The target was an ArsR family transcriptional regulator from Omnitrophica bacterium, possibly a single domain of it.

Target sequence: MVDTLSLTKSKIRRALLRLFFANPSQKYYLRELERKLGYSAGNIRRELLRLKEDELFTTQKTANLLYYSLNSSHPLFEELKSIVSKTTQDDRSLKKALSSVLLKKHG

Starting minibinder sequence: QDVLEEIRELFAQGAESRRLYRELRRDVRRLFRRYPSPKAVRVIEIVMDLVFEMLRESGRELAAMRAELANN

Backbone model:
Amino acid sequence: MVDTLSLTKSKIRRALLRLFFANPSQKYYLRELERKLGYSAGNIRRELLRLKEDELFTTQKTANLLYYSLNSSHPLFEELKSIVSKTTQDDRSLKKALSSVLLKKHG
Amino acid sequence: QDVLEEIRELFAQGAESRRLYRELRRDVRRLFRRYPSPKAVRVIEIVMDLVFEMLRESGRELAAMRAELANN
Repeated sequence: MVDTLSLTKSKIRRALLRLFFANPSQKYYLRELERKLGYSAGNIRRELLRLKEDELFTTQKTANLLYYSLNSSHPLFEELKSIVSKTTQDDRSLKKALSSVLLKKHG
Repeated sequence: QDVLEEIRELFAQGAESRRLYRELRRDVRRLFRRYPSPKAVRVIEIVMDLVFEMLRESGRELAAMRAELANN
């Protein structure tokens, strides 16, 4: 029972982190996240609240909307951002090189 | 502790990622030393869970590309 809920939480958490670390200065409100990620707003909100409790995310009220963003004031923020960025940059370079070789092998 | 072991395991097979392995291991070790509180450790583990999934996805894609090249 709990394992199924745990797997769903892991997928939503990873999707949120992937989106926000790809756009580290961006903020989103809940309906935007539902549209972008394809999970229910209730499940996304629950994970966002957990991430806010962990202080990795923060909220801001603007024009009567509640926005979520990464907590750029977190003492670990810059180092965590750098770690995720290094991972995505290295992956992109390797795929680009292999794709070039595959294109050359095909006539 | 477990994060460092998973980094080692994920990179044990990939020679082309040796630079990334060294940088991640160094950065994660530094973070755990500098920020040992349970709350900080929790945040580091949450973000590294994403990093490990990204690395596993990349490894599967690279293996598929290498297999395609070898079948010519």

All structures and effects on binding described here were computed, and none was measured in the laboratory.

The first design changed binder R to K at position 34 and I to V at position 44. R34 had formed a salt bridge with target E79, and I44 had rested against target L76. Predicted affinity was lower than for the starting design, which remained the incumbent. K34 only grazed E79, while V44 and neighboring V43 lost their hold on L76. The shorter valine may have loosened this hydrophobic patch.

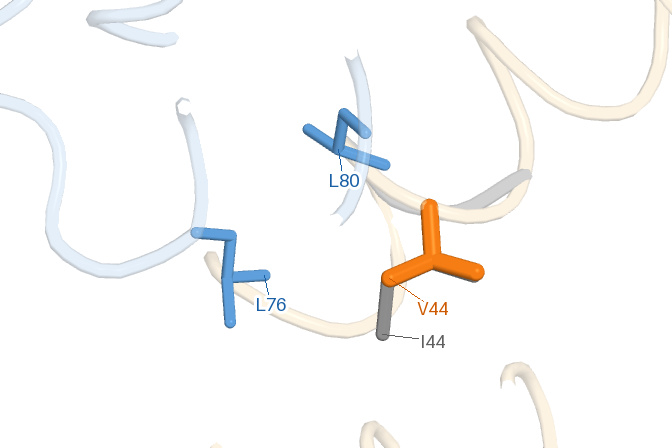
I to V at position 44 beside target L76 and L80, with the old side chain gray, the new one orange and target residues blue. The close-ups each come from a single predicted structure, whose polar contacts are dashed; the discussion ignores those that don't recur across predictions.

Two substitutions in binder helix 3 followed, L to A at position 50 and M to F at position 54. L50 had contacted target L17 and R18, and M54 target V84, T87 and T88. The calculation disfavored the pair. A50 touched target R14 and L17, while F54 turned toward R14 and R18, probably leaving the methionine's site unfilled.

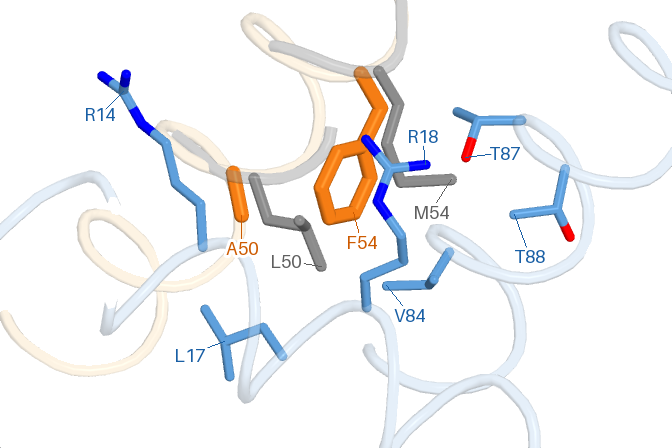
M to F at position 54 and L to A at position 50, with target R14, L17, R18, V84, T87 and T88.

Next came D to W at position 49 and E to N at position 57. Binder D49 had paired with target R13 and R14, and binder E57 with target R18. Predicted binding was greatly reduced. W49 merely leaned on R14, and N57 found no stable partner. Neutral side chains apparently could not replace acids against this arginine cluster.

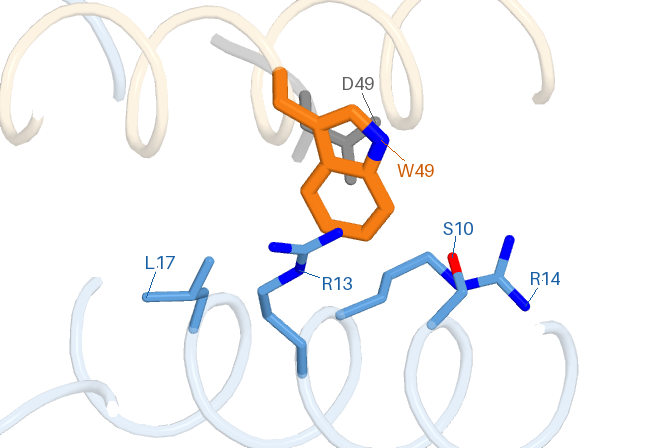
D to W at position 49, with target R13, R14 and L17.

Another design combined E to D at position 23, which had brushed target K86, with R to E at position 42, which had formed a salt bridge with target D54 near target R13. Predicted binding was essentially unchanged, and the incumbent stayed. D23 made no lasting contact, and E42 sat near the like charge of D54. The reversal may have exchanged one repulsion for another.

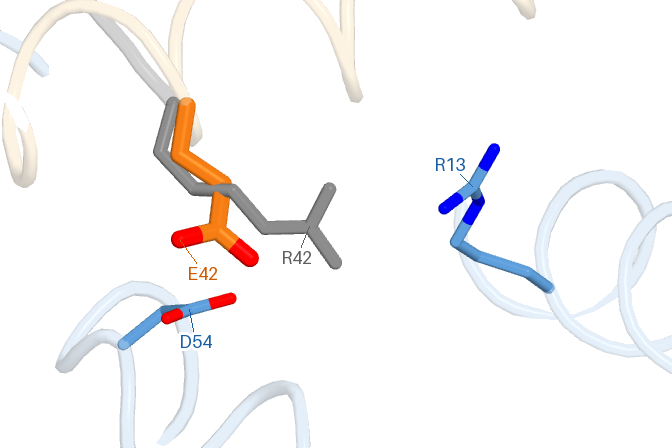
R to E at position 42, with target R13 and D54.

The binder then received F to H at position 11, in helix 1 with no stable target contact, and E to Q at position 16, in a loop against target L94. This design was superior by the score and became the incumbent. H11 stayed off the interface and Q16 still touched L94, but binder S17 gained a backbone hydrogen bond to target D90, and binder R66 reached target L98. Removing a negative charge near D90 may have let the loop settle, although neither substitution was tested alone.

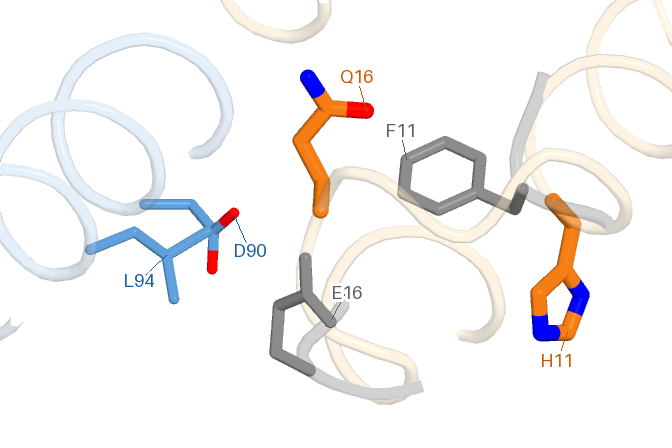
E to Q at position 16 and F to H at position 11, with the old binder overlaid on the new pose beside target D90 and L94.

L to V at position 24 was paired with Y to F at position 35. Binder L24 had lightly touched target I83 and T87, and Y35 had lain against target P75 and L76. The pair was predicted to diminish binding. Both new residues kept those contacts, yet binder Q16 left target L94 and S17 lost its hydrogen bonds to target D90. The local contacts did not explain this distant change.

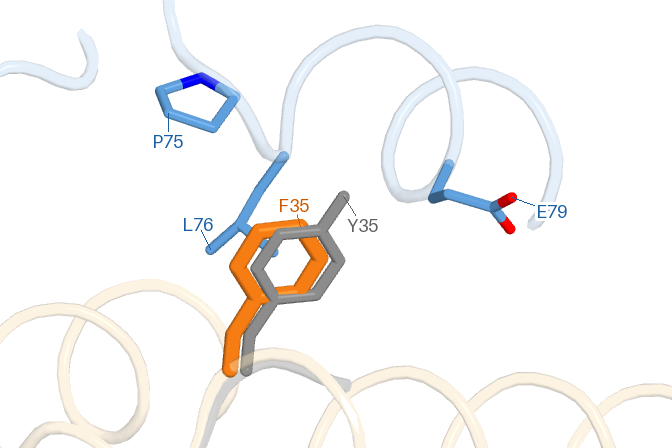
Y to F at position 35, with target P75, L76 and E79.

A further design introduced L to H at position 20, D to W at position 27 and Y to H at position 35. L20 had contacted target K86, T87 and D90, D27 had touched target I83 and paired with K86, and Y35 had covered target P75 and L76. Predicted affinity was much lower. H20 hydrogen-bonded to D90, but binder S17 no longer did. W27 spread over target E79, L80 and I83, and H35 disengaged. The new contacts probably could not offset the lost salt bridge and nonpolar cover.

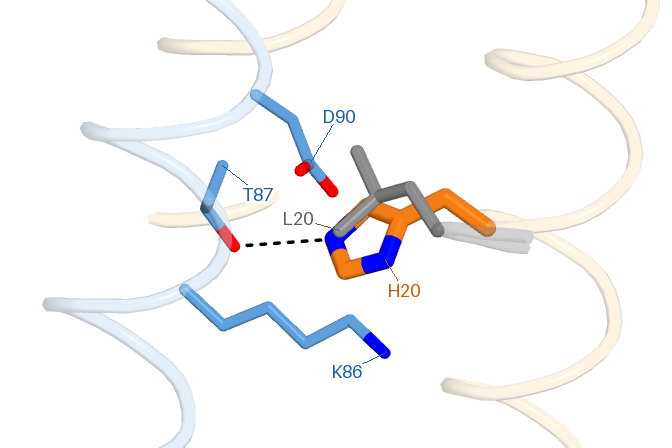
L to H at position 20, with target K86, T87 and D90.

Near the end of helix 3, the substitutions were M to G at position 65, E to L at position 68 and L to Y at position 69. M65 had touched target K95, L98 and S99, E68 target L102, and L69 target V101, L102 and K105. The result was inferior by the score. Y69 preserved the leucine's contacts, but G65 retained only slight contact and L68 had no stable partner. Glycine may also have destabilized the helix.

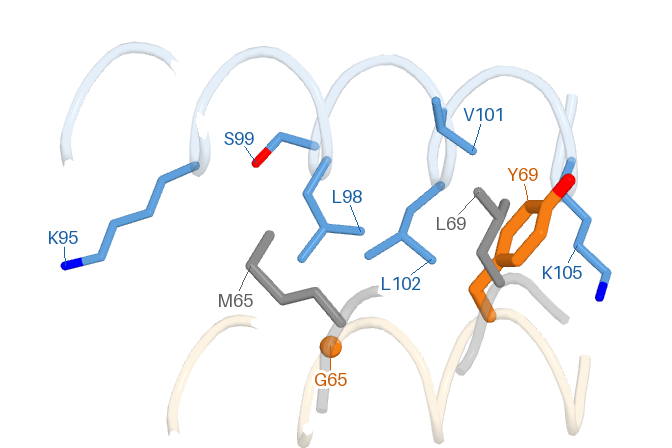
L to Y at position 69 and M to G at position 65, with target K95, L98, S99, V101, L102 and K105.

The next design carried M to V at position 54 and N to E at position 72. M54 had spanned target V84, T87 and T88, and the terminal N72 had made a backbone hydrogen bond to target K105. Predicted binding was reduced. V54 reached only T87, and E72 touched K105 without the hydrogen bond. Together with the phenylalanine variant, this suggested that position 54 suited a long, flexible side chain.

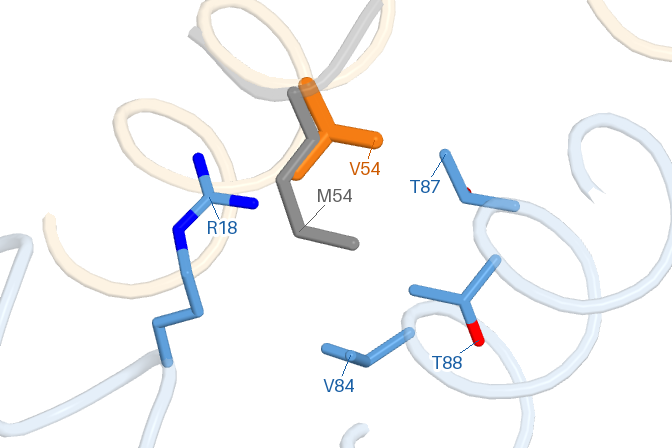
M to V at position 54, with target R18, V84, T87 and T88.

E to R at position 9, A to S at position 40 and E to W at position 68 were made together. Binder E9 had lacked a stable target contact, A40 had grazed target L76, and E68 had touched target L102. The calculation favored this design, and all three substitutions passed into the new incumbent. R9 and S40 added no contacts, whereas W68 lay against both L102 and target H106. Binder N72 also reached H106, and binder L50 reached target V84. The broad indole ring was a plausible source of the gain, though its effect was not isolated.

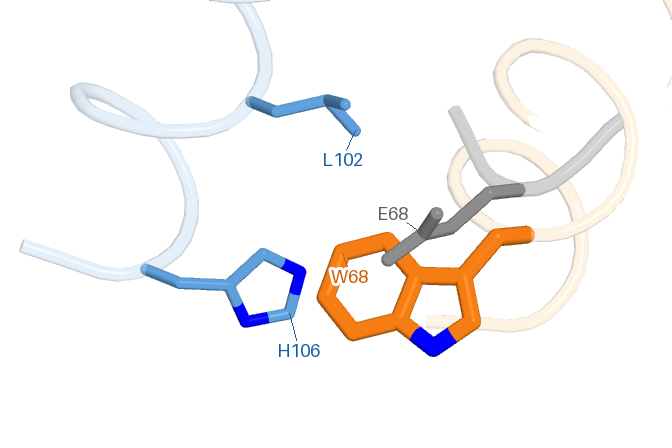
E to W at position 68, with target L102 and H106.

Helix 3 then received I to E at position 46, L to W at position 50 and S to K at position 58. I46 had contacted target R13, L50 target L17, R18 and V84, and S58 had hydrogen-bonded to target D91. These changes were predicted to diminish binding sharply. W50 additionally touched target R14 and F21, but E46 lay near target D54, and K58 lost the hydrogen bond and approached target K95. Like-charge repulsion, perhaps with crowding by tryptophan, was a likely cause.

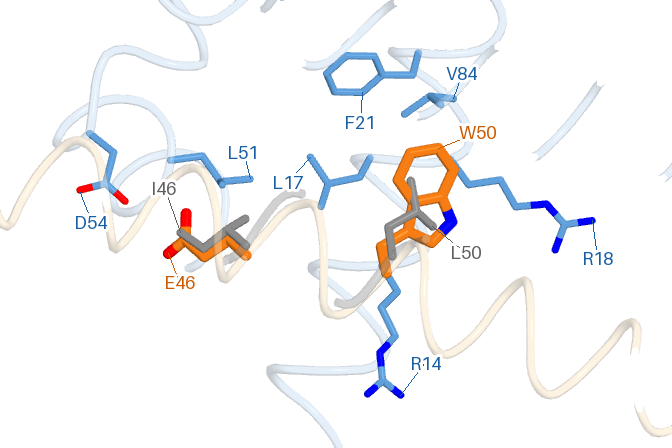
L to W at position 50 and I to E at position 46, with target R14, L17, R18, F21, D54 and V84.

Another combination was Q to M at position 16, R to K at position 34 and M to E at position 65. Q16 had skimmed target D90 and L94, R34 had paired with target E79, and M65 had touched target L98. Predicted affinity was about the same, so the incumbent was retained. M16 and E65 kept the earlier contacts, while K34 lost the salt bridge. That bridge thus seemed dispensable, pointing tentatively to valine 44 as the liability in the first design.

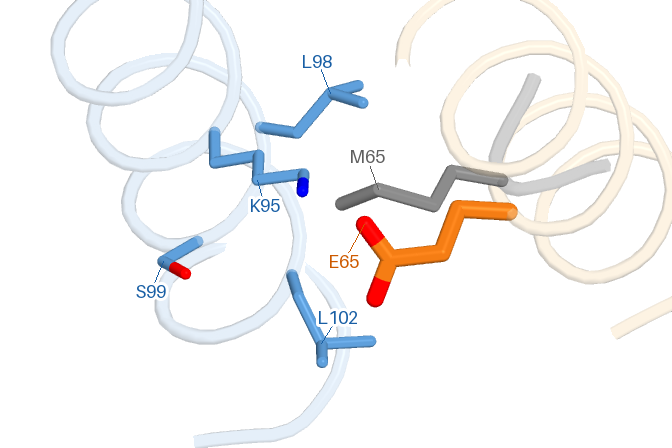
M to E at position 65, with target K95, L98, S99 and L102.

E to A at position 53 and R to T at position 56 both altered binder residues facing target R14. E53 had formed a salt bridge with it, while R56 had placed a like charge nearby. The design was strongly disfavored by the calculation. A53 still touched R14, and T56 made no stable contact. The lost salt bridge probably outweighed any relief from repulsion.

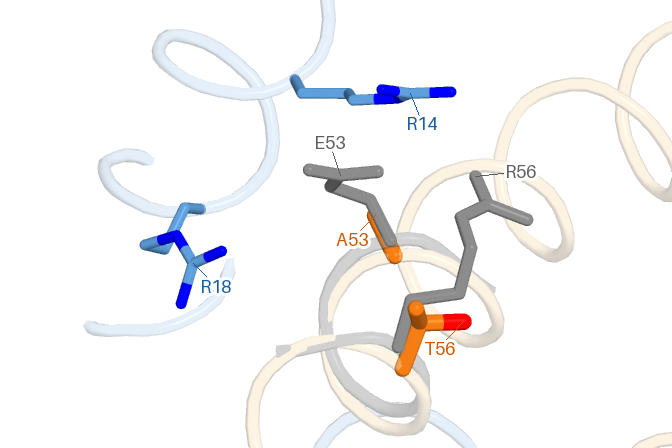
E to A at position 53 and R to T at position 56, with target R14 and R18.

The following design used I to V at position 46, L to A at position 50 and M to F at position 65. I46 had met target R13, L50 target L17, R18 and V84, and M65 target L98. It was far inferior by the score. V46 and F65 kept their partners, but A50 only brushed target R14 and L17, and binder S17 lost its hydrogen bonds to target D90. As in the earlier alanine variant, position 50 was probably underfilled.

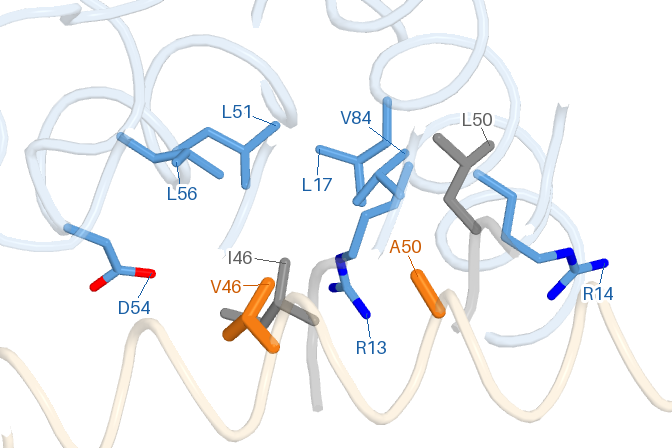
I to V at position 46 and L to A at position 50, with target R13, R14, L17, L51 and V84.

Q to L at position 16, S to A at position 40 and E to Y at position 45 came next. Q16 had lightly touched target D90 and L94, S40 had grazed target L76, and E45 had lacked a stable partner. Predicted binding was effectively unchanged, and the substitutions were not kept. Each new residue behaved like its predecessor, suggesting that these peripheral positions were tolerant and that serine 40 had contributed little.

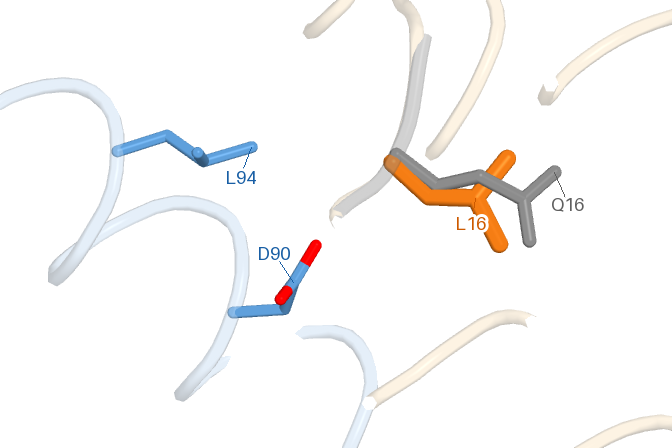
Q to L at position 16, with target D90 and L94.

V to P at position 47 was combined with L to H at position 69. Binder V47 had nestled against target F21 and L80, and L69 had contacted target V101, L102 and K105. Predicted affinity was far lower. The complex could not be modelled reliably, so no new contacts could be assigned. Proline may have disrupted helix 3, and histidine may have suited the nonpolar site poorly.

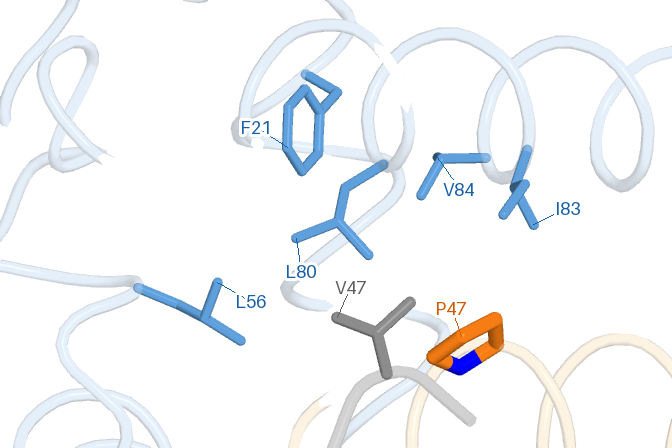
V to P at position 47, with target F21, L80, I83 and V84.

The best design overall carried E to R at position 9, F to H at position 11, E to Q at position 16, A to S at position 40 and E to W at position 68. It was far superior to the starting design by the score, and its interface was predicted with confidence.

Final sequence: QDVLEEIRRLHAQGAQSRRLYRELRRDVRRLFRRYPSPKSVRVIEIVMDLVFEMLRESGRELAAMRAWLANN

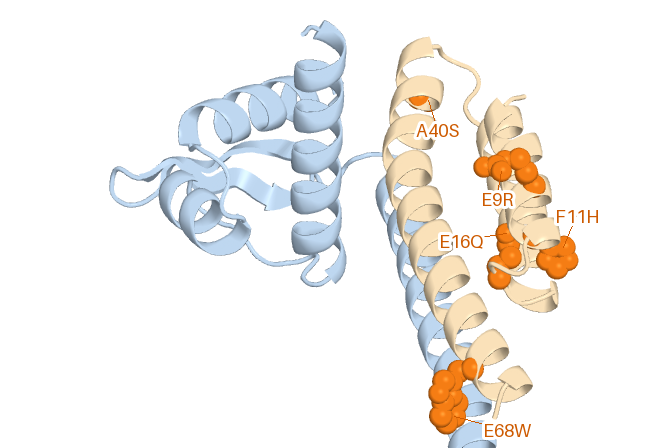
The final complex, with the target pale blue, the binder pale orange and side chains that differ from the start as orange spheres.

Although substitutions were always tested in combination, the predictions favored an intact helix 3 with well-fitted nonpolar side chains: binder I44 against target L76, V47 against target F21 and L80, L50 between target L17 and V84, and M54 across target V84, T87 and T88. They favored acids at binder positions 49, 53 and 57 opposite target R13, R14 and R18. At the edges, they favored a large aromatic at 68 beside target L102 and H106, tyrosine at 35 against target L76, and an uncharged residue at 16 with binder S17 hydrogen-bonded to target D90. Positions 34, 40, 42 and 45 appeared more permissive. The calculation disfavored designs that neutralized the arginine-facing acids, markedly resized positions 50 or 54, combined an acid at 46 with a base at 58, or put glycine or proline into helix 3.